# An antibody against a loop of a thioredoxin domain

A phenylalanine on a surface loop is the landmark of this site on a thioredoxin domain-containing protein from Pseudomonadota. A histidine and a leucine follow it, and a helix ending in charged and aromatic residues lies just before the loop. The binder is an antibody Fv. All structures here are models, and every effect on binding is a prediction drawn from them, not a measurement.

Target: MQVTPLSEFDFHPRLANNHGVSLVLFSAPGCGSCRVWLRLLEAFSSPLLQHCHVVDVQTATAVAREYDVFHLPSLFLFVNGKFHAPLHAEATPALLADAIREALAQPAHEEP

Starting antibody: VH: EVKLQESGPSLVKPSQTLSLTCSVTGDSITNEAWSWIRQFPGNRLEYMGFVLAGDLAFYNPSLKSRISITRDTSKNQYYLDLNSVTTEDTAVYYCANLMKGYWGQGTTVTVSS VL: DIELTQSPATLSVTPGNSVSISCRASQSVRGRTGRNGLFWYQQKSHESPRLLIKYASTLESGIPSRFSGSGSGTDFTLSINSVETEDLAVYFCQQLKQWRSTFGGGTKLEIK

The predicted pose of the binder on its target:
Amino acid sequence: MQVTPLSEFDFHPRLANNHGVSLVLFSAPGCGSCRVWLRLLEAFSSPLLQHCHVVDVQTATAVAREYDVFHLPSLFLFVNGKFHAPLHAEATPALLADAIREALAQPAHEEP
Amino acid sequence: EVKLQESGPSLVKPSQTLSLTCSVTGDSITNEAWSWIRQFPGNRLEYMGFVLAGDLAFYNPSLKSRISITRDTSKNQYYLDLNSVTTEDTAVYYCANLMKGYWGQGTTVTVSS
Amino acid sequence: DIELTQSPATLSVTPGNSVSISCRASQSVRGRTGRNGLFWYQQKSHESPRLLIKYASTLESGIPSRFSGSGSGTDFTLSINSVETEDLAVYFCQQLKQWRSTFGGGTKLEIK
């Protein structure tokens, strides 16, 4: 999938206008496992996932702070512009697809 | 088993730089936030800051430009440098991974002439 | 800054009785993920802090079940049911909602 960067200026408005499921990867330069994830996402395709983004915590520090990012890579799932869940998976296409399906089967962490 | 061990001088003179090392075994420091916390006489705890991948560091604004937190992933160590110390910097210094609840044993640093 | 106010400052108890320690935050510690970034620590004399409760109510592995946490948003409670002599310590709350973490002033638990 195309992985579109988000800055601290367009993070909220871009996600709010995304229809369907968005996956956001928090990353930094010099994070080897982040590069592995980015390459996986660039090659990844699933009918469950409509948008894919990357946030550089060095330049979008306010967003990383807002989402309590203490670990890289961090992956978060958004549904129709709203936070849905953190995503925990190993970096393979099959395990990523399974993690997305499992997360979407459960209610949003921020929603009643 | 994850272990954190602080090391460095126990006595530092005013105006000098306090330099501490945290050695981590049993886990890699590469992808997580690793913190320094200090505890003053009288038990008050102060969060000092952390270092994360990409050499991203966050510092408590109360410490401003006096503080530097760096790391060496090849040694699995991270470091605290606190410049221009005064007697008010006398404390027990801890290294920690706060999200996982891992703390070192702490090292007592006295700032005195 | 999110200030944390603990009460009482000192608490004296006979073994076998139960106690509660309060932590009040100056603003909500509920993060974007819906979790309360509020943690409870025990510190015995000459020891480092020991994590008891994470995310307000989740008991850390290896901690006795007589410890429990409750609360949401700004008001939190650590409960110790049937206090034992080994529970002599200072207890701290901590918020990790923000990168600029803060600690409560501590509650000293004394055994009669």
């Amino acid at each position: 999938m195309q992985v579109t960067p988000l800055s601290e200026f367009d993070f909220h408005p871009r996600l709010a206008n995304n229809h369907g499921v968005s996956l956001v990867l928090f990353s930094a330069p010099g994070c080897g496992s982040c590069r592995v994830w980015l390459r996986l996402l660039e090659a990844f395709s699933s009918p469950l996932l409509q948008h894919c983004h990357v946030v550089d915590v060095q330049t979008a520090t306010a967003v990383a702070r807002e989402y309590d990012v203490f670990h890289l890579p961090s992956l978060f799932l958004f549904v129709n512009g709203k936070f849905h869940a953190p995503l925990h998976a190993e970096a393979t296409p099959a395990l990523l697809a399974d993690a997305i399906r499992e997360a979407l089967a459960q209610p949003a962490h921020e929603e009643p | 088993e994850v272990k954190l061990q602080e090391s460095g001088p126990s006595l530092v003179k005013p105006s000098q730089t306090l330099s501490l090392t945290c050695s981590v075994t049993g886990d890699s420091i590469t992808n997580e936030a690793w913190s320094w916390i200090r505890q003053f006489p009288g038990n008050r705890l102060e969060y000092m800051g952390f270092v994360l991948a990409g050499d991203l560091a966050f510092y408590n604004p109360s410490l401003k430009s006096r503080i530097s937190i760096t790391r060496d992933t090849s040694k699995n160590q991270y470091y605290l440098d606190l410049n221009s110390v005064t007697t008010e910097d006398t404390a027990v210094y801890y290294c920690a991974n706060l999200m996982k609840g891992y703390w070192g044993q702490g090292t007592t640093v006295t700032v005195s002439s | 800054d999110i200030e944390l106010t603990q009460s009482p400052a000192t608490l004296s108890v006979t073994p076998g009785n139960s106690v509660s320690i309060s932590c009040r935050a100056s603003q909500s510690v509920r993060g974007r993920t819906g979790r309360n970034g509020l943690f409870w620590y025990q510190q015995k004399s000459h020891e480092s802090p020991r994590l008891l409760i994470k995310y307000a109510s989740t008991l850390e592995s290896g901690i006795p079940s007589r410890f429990s946490g409750s609360g949401s948003g700004t008001d939190f409670t650590l409960s110790i049911n049937s206090v034992e002599t080994e529970d002599l310590a200072v207890y701290f709350c901590q918020q990790l909602k923000q990168w600029r973490s803060t600690f409560g002033g501590g509650t000293k638990l004394e055994i009669k």

The prefixes H: and L: mark the antibody's heavy and light chains, each numbered sequentially rather than by an antibody scheme. Unprefixed residues belong to the target.

The phenylalanine is F70, and in the starting model H:A33, H:F50, H:M99, L:L96 and L:W99 surround it. Heavy-chain CDRs H1 and H2 cover L72, while CDR-L1 reaches E66 and Y67. Each design is built on the current lead and compared with it, beginning with the starting antibody.

## Design 1

With H:M99→W / L:W99→D, predicted affinity is lower. In the current lead, H:M99 in CDR-H3 rests against F70. L:W99 in CDR-L3 spans T61, A64, R65 and F70 and hydrogen-bonds to the V69 backbone. The variant cannot be placed reliably, so its contacts are unknown. Aspartate may be a poor substitute for that broad ring, or the new tryptophan may crowd F70.

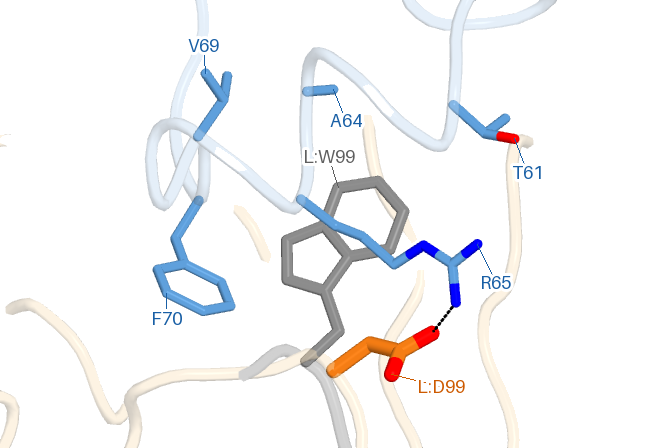
L:W99→D beside T61, A64, R65, V69 and F70, with the old side chain in gray, the new one in orange and target residues in blue. Throughout, dashed lines are the polar contacts of just the one model drawn; only those that persist from model to model count as bonds in the text.

## Design 2

L:T33→A is predicted to be harmful. The CDR-L1 threonine lies against F83, on a strand of the target. Alanine lacks its hydroxyl and branch methyl and may fall short of the ring, though the modeled complex is too uncertain to show this.

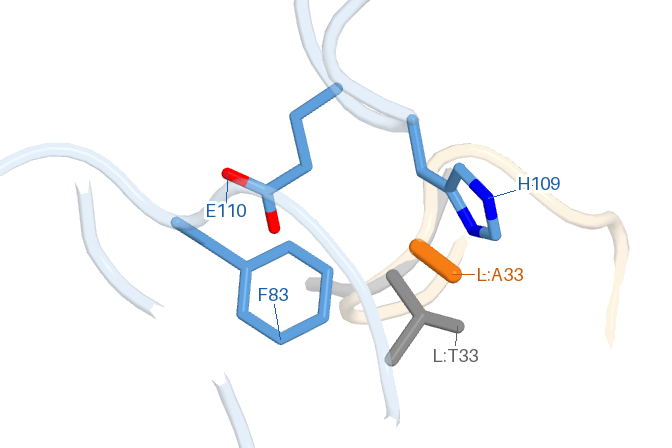
L:T33→A laid onto the earlier pose, near F83, H109 and E110.

## Design 3

The pair H:N31→Q / L:L96→V is expected to reduce affinity. H:N31 in CDR-H1 hydrogen-bonds to S33, leans on L72 and forms a backbone-to-backbone hydrogen bond with that leucine. L:L96 in CDR-L3 touches F70. Glutamine moves the amide farther out, while valine shortens the reach toward the ring. Either could spoil the fit, and no dependable pose emerges to help decide.

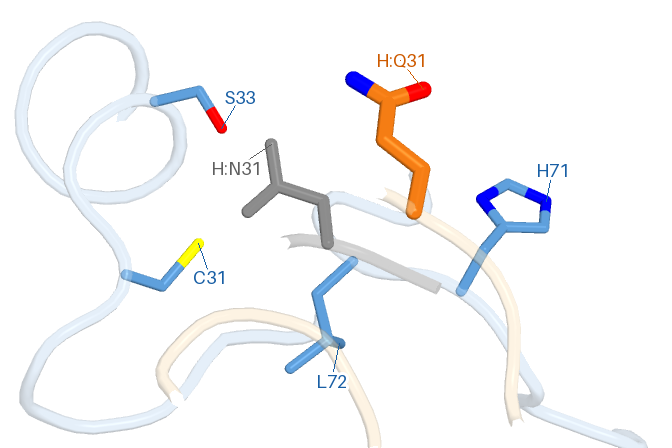
H:N31→Q with C31, S33, H71 and L72.

## Design 4

H:N31→Y / L:R30→H is inferior by the score. Tyrosine puts a large ring where a compact amide meets S33 and L72. In CDR-L1, L:R30 only grazes E110, but histidine would give up most of its positive charge near that acid. The variant's placement is unresolved, and neither edit can be singled out.

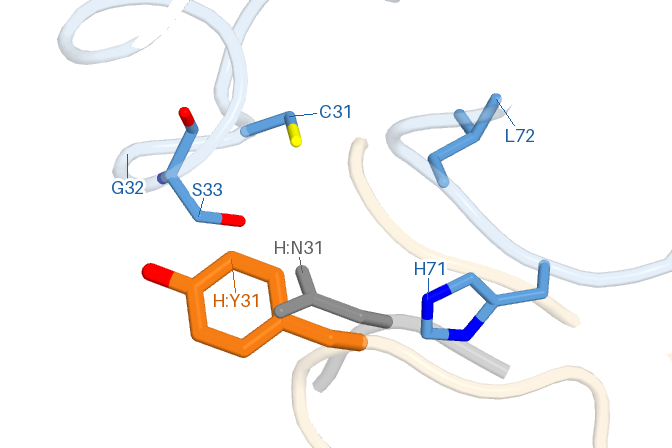
H:N31→Y laid onto the earlier pose, near C31, G32, S33, H71 and L72.

## Design 5

Combining H:N31→Y / L:L96→M gives a predicted loss. Methionine keeps a nonpolar side chain at a position facing F70, although it is unbranched and more flexible than leucine. Again there is no trustworthy pose. The tyrosine shared with design 4 comes under suspicion, but it has a second edit beside it both times.

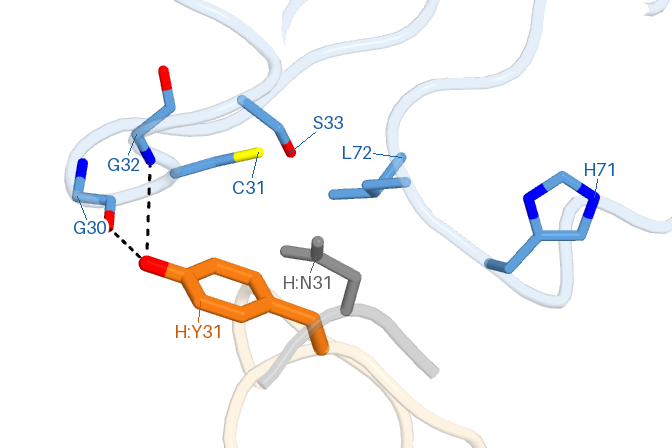
H:N31→Y among G30, C31, G32, S33, H71 and L72.

## Design 6

For H:A53→V / L:G31→L, predicted affinity falls. H:A53 in CDR-H2 sets its methyl against L72, and L:G31 in CDR-L1 brushes D68. Valine may need more room than alanine has, and leucine offers nothing to pair with a carboxylate. Both explanations are inferences, since the model does not settle on a binding geometry.

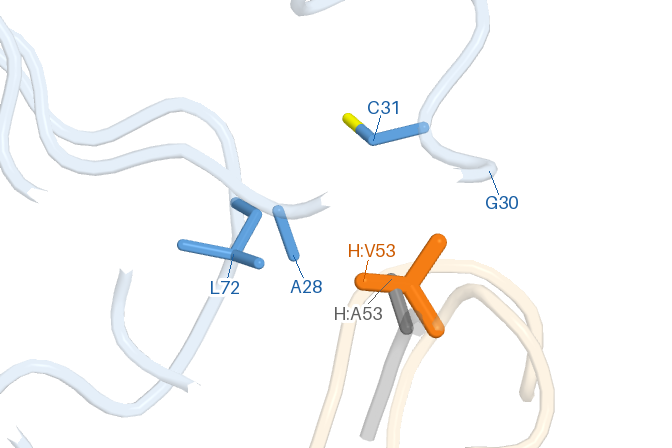
H:A53→V near A28, G30, C31 and L72.

## Design 7

L:L96→F alone is expected to weaken binding. Aromatic rings often pack well together, but this one must fit where leucine already meets F70, among several other side chains. Its contacts cannot be assigned with confidence. With valine and methionine also appearing in lower-scoring designs, leucine's particular shape may matter more than nonpolar character alone.

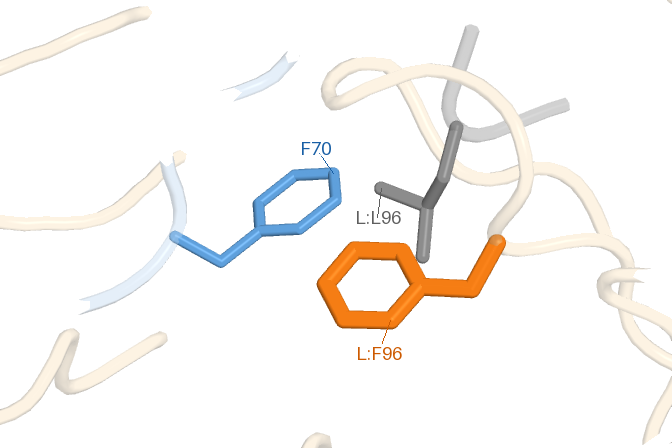
L:L96→F next to F70.

## Design 8

L:R32→T brings a predicted loss of affinity. This CDR-L1 arginine lies along E66 and Y67 and forms a salt bridge with E66. Threonine has neither its length nor its charge. That is a plausible cause, although the variant yields no reliable structure to check it against.

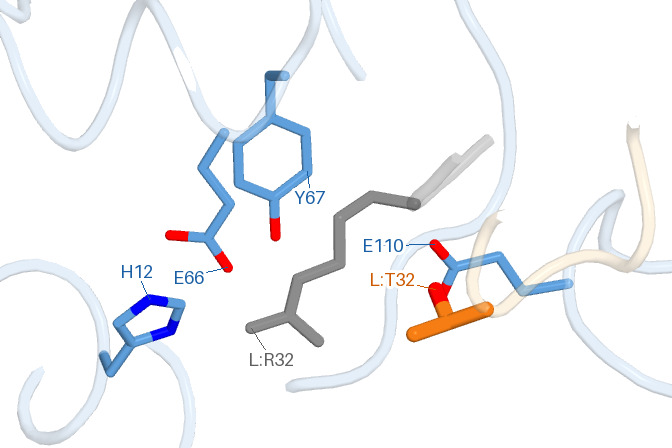
L:R32→T laid onto the earlier pose, with H12, E66, Y67 and E110.

## Design 9

The single edit H:N31→S is predicted to be harmful. Serine can still hydrogen-bond, but it has less reach toward S33 and less surface to offer L72. Where the variant sits remains uncertain. Because serine is smaller than asparagine, excess bulk cannot be a general explanation for the results at this position.

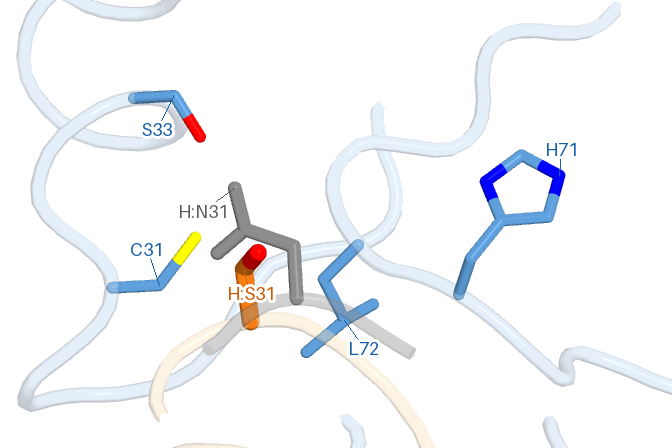
H:N31→S alongside C31, S33, H71 and L72.

## Design 10

H:A33→P / H:G54→S is inferior by the score. Both original residues bind through their main chains: H:A33 in CDR-H1 to the backbone of F70, whose ring it also touches, and H:G54 in CDR-H2 to Q58. Proline has no amide hydrogen to donate, and serine disfavors some conformations open to glycine. Either might disturb these bonds, but the resulting complex is poorly defined.

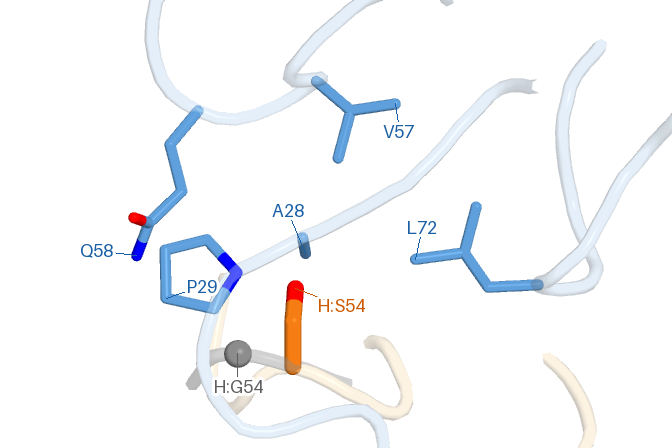
H:G54→S laid onto the earlier pose, near A28, P29, V57, Q58 and L72.

## Design 11

With H:A33→L, the antibody is expected to bind less tightly. Leucine keeps the amide hydrogen that proline lacks, yet this variant also has no convincing pose. The backbone bond holds H:A33 close to F70, so there may be little space for more than a methyl group.

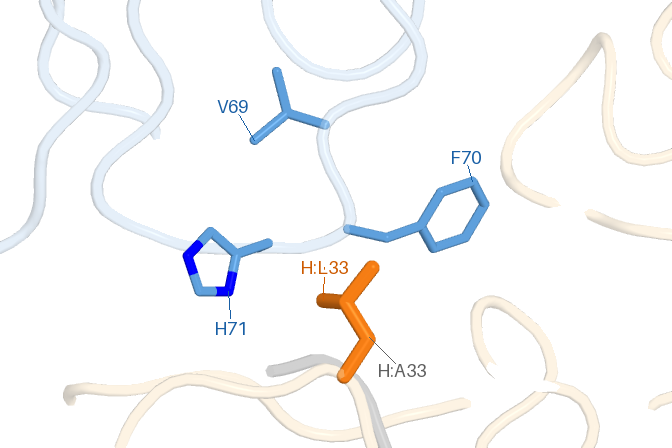
H:A33→L laid onto the earlier pose, beside V69, F70 and H71.

## Design 12

L:Q98→N gives a large predicted gain and becomes the current lead. The glutamine in CDR-L3 makes only glancing contact with D68 and F70. Asparagine, one methylene shorter, hydrogen-bonds to the backbones of R65 and E66, while its own backbone bonds to R65 and D68. The shorter side chain appears to place its amide well for the end of the target helix, where main-chain groups are often available as partners.

Other contacts form too. H:F58 settles against R65, and L:R32 adds a hydrogen bond to Y67 and a salt bridge with E111. These changes suggest that a single edit lets the wider interface seat better.

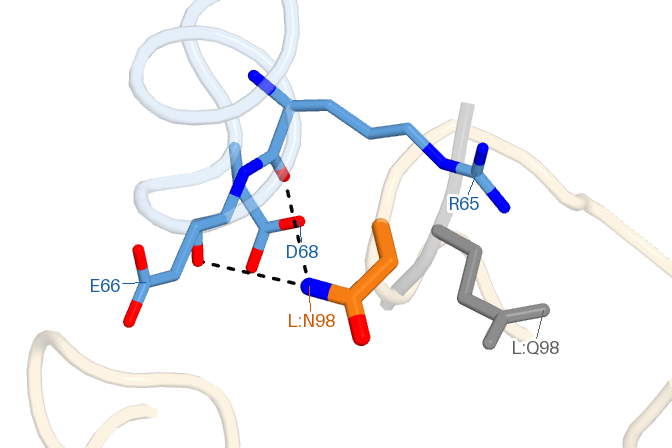
L:Q98→N with R65, E66 and D68.

## Design 13

Made on the lead carrying L:N98, H:L52→S causes a large predicted loss. The leucine in CDR-H2 packs against L72, and the serine variant has no credible pose. A small polar group probably leaves that nonpolar surface poorly covered, which would make this patch important even with the new light-chain bonds available.

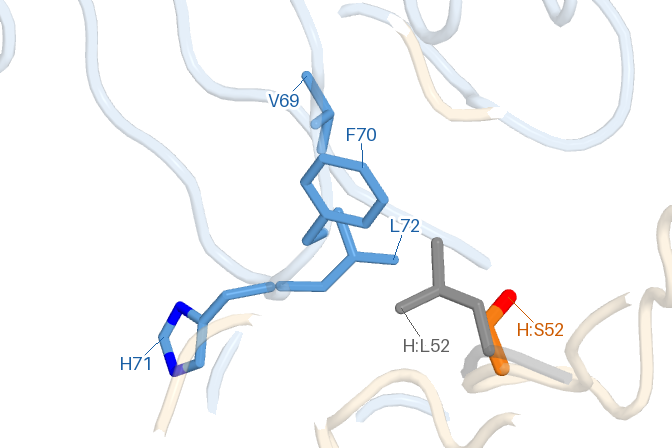
H:L52→S laid onto the earlier pose, near V69, F70, H71 and L72.

## Design 14

H:L56→F is predicted to be harmless, scoring about level with the current lead, and is not carried forward. At this CDR-H2 position leucine touches V57, whereas phenylalanine lies against Q58 and T61. One patch of packing seems to replace another of similar value.

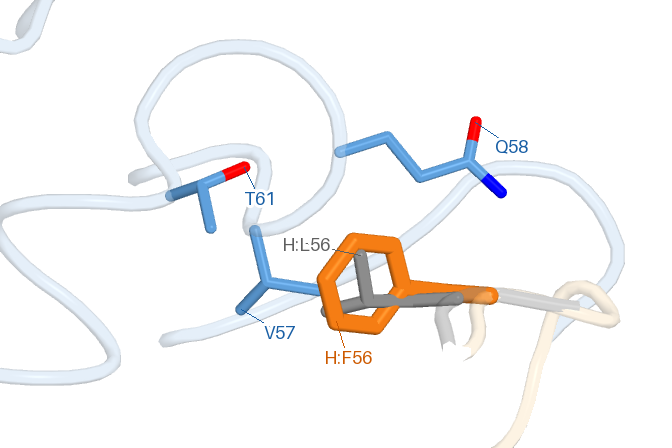
H:L56→F beside V57, Q58 and T61.

## Design 15

With H:L52→F / L:G31→R, predicted affinity is higher, and both edits join L:N98 in the current lead. Where leucine meets only L72, H:F52 extends across V69, F70, H71 and L72. Where glycine skims D68 and P112, L:R31 packs against D68 and forms a salt bridge with it. A broad ring suits the largely nonpolar loop and a cation suits the aspartate, but neither edit is tested alone, so the credit cannot be divided.

Elsewhere, H:N31 gains contact with C31, and the L:W99 backbone bonds to D68. The hydrogen bonds from H:N31 to S33 and from L:R32 to Y67 disappear, so neither seems essential.

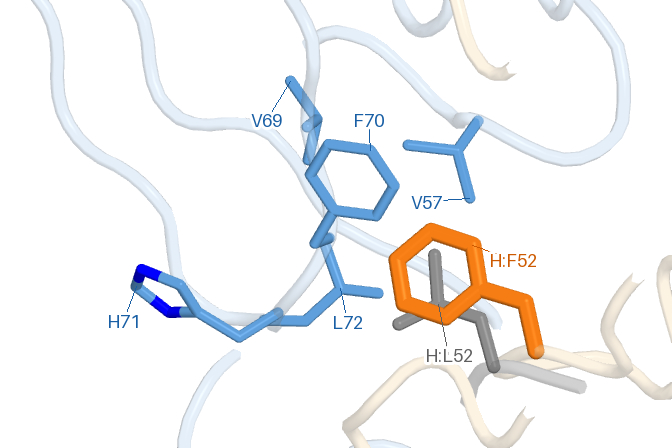
H:L52→F with V57, V69, F70, H71 and L72.

## Design 16

L:R32→K leaves predicted affinity essentially unchanged, and the current lead keeps its arginine. Lysine preserves the packing on E66 and Y67 and the salt bridge with E66. The bridge to E111 is lost, as is the L:W99 backbone bond to D68, at little apparent cost. Taken with the threonine of design 8, this suggests that a long cation reaching E66 is what counts.

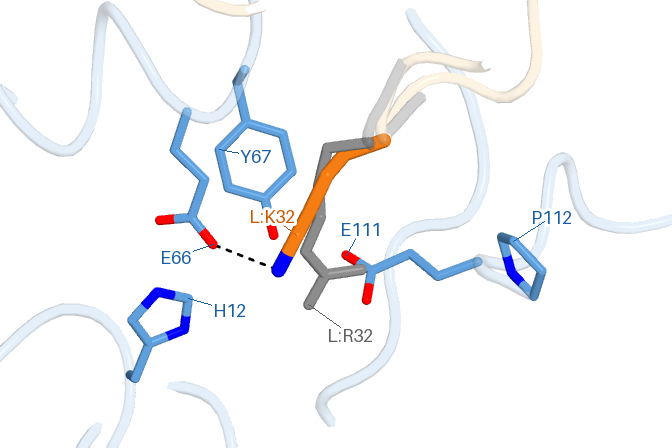
L:R32→K near H12, E66, Y67, E111 and P112.

## Design 17

H:N31→P / L:R31→H is expected to reduce affinity, and neither edit is kept. Proline retains the backbone hydrogen bond with L72 but loses the packing on C31 and L72. Histidine still touches D68 but forms no salt bridge. L:R32 regains its hydrogen bond to Y67, evidently without making up the difference. The lost packing, the lost charge pair or both could be responsible.

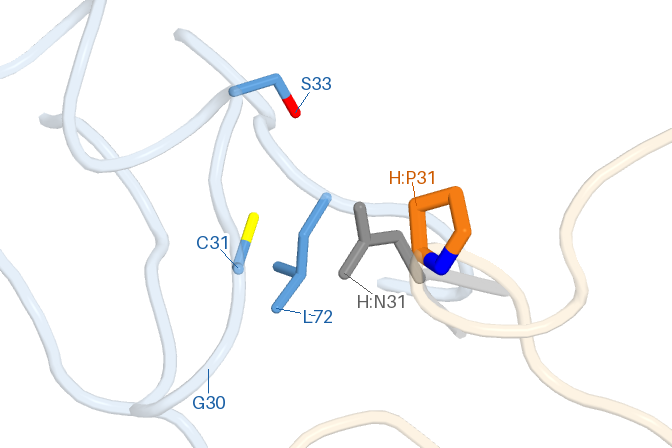
H:N31→P with G30, C31, S33 and L72.

## What this target wants from a binder

The best overall is design 15, which carries H:L52→F / L:G31→R / L:Q98→N. It is far superior to the starting antibody by the score, and its interface is modeled with confidence.

Final antibody: VH: EVKLQESGPSLVKPSQTLSLTCSVTGDSITNEAWSWIRQFPGNRLEYMGFVFAGDLAFYNPSLKSRISITRDTSKNQYYLDLNSVTTEDTAVYYCANLMKGYWGQGTTVTVSS VL: DIELTQSPATLSVTPGNSVSISCRASQSVRRRTGRNGLFWYQQKSHESPRLLIKYASTLESGIPSRFSGSGSGTDFTLSINSVETEDLAVYFCQQLKNWRSTFGGGTKLEIK

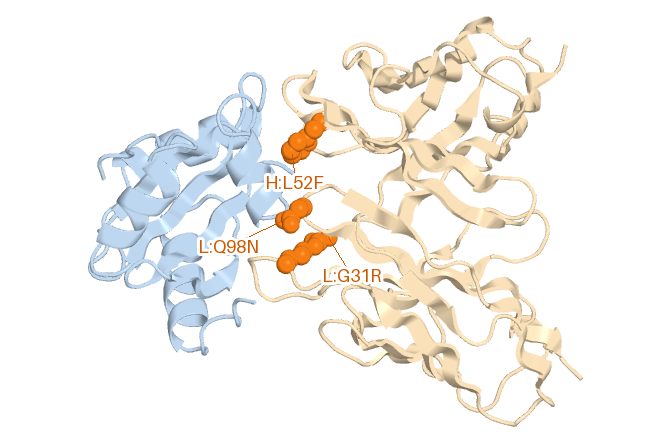
The final complex, with the target in pale blue, the antibody in pale orange and side chains that differ from the start as orange spheres.

The predictions favor a fitted nonpolar enclosure for F70, made of a small H:A33 together with H:F50, H:M99, L:L96 and L:W99. They also favor a substantial hydrophobic side chain at H:52, with phenylalanine covering V69 through L72. Asparagine is preferred at H:31, against C31 and L72, and the main chains of H:N31, H:A33 and H:G54 add hydrogen bonds to L72, F70 and Q58.

On the polar side, the clearest predicted benefit comes from the short amide of L:N98 bonding to the backbone at R65 and E66. Long cations suit the acids: arginine or lysine at L:32 for E66 and, on less direct evidence, arginine at L:31 for D68. L:T33 covers F76 and F83, while H:56 accepts either leucine or phenylalanine. One possible weakness remains untested, the like-charge approach of L:R100 to R65.

The models argue against adding bulk at H:33 or L:96, shrinking H:N31 or L:T33, and putting a short polar residue at H:52 or L:32.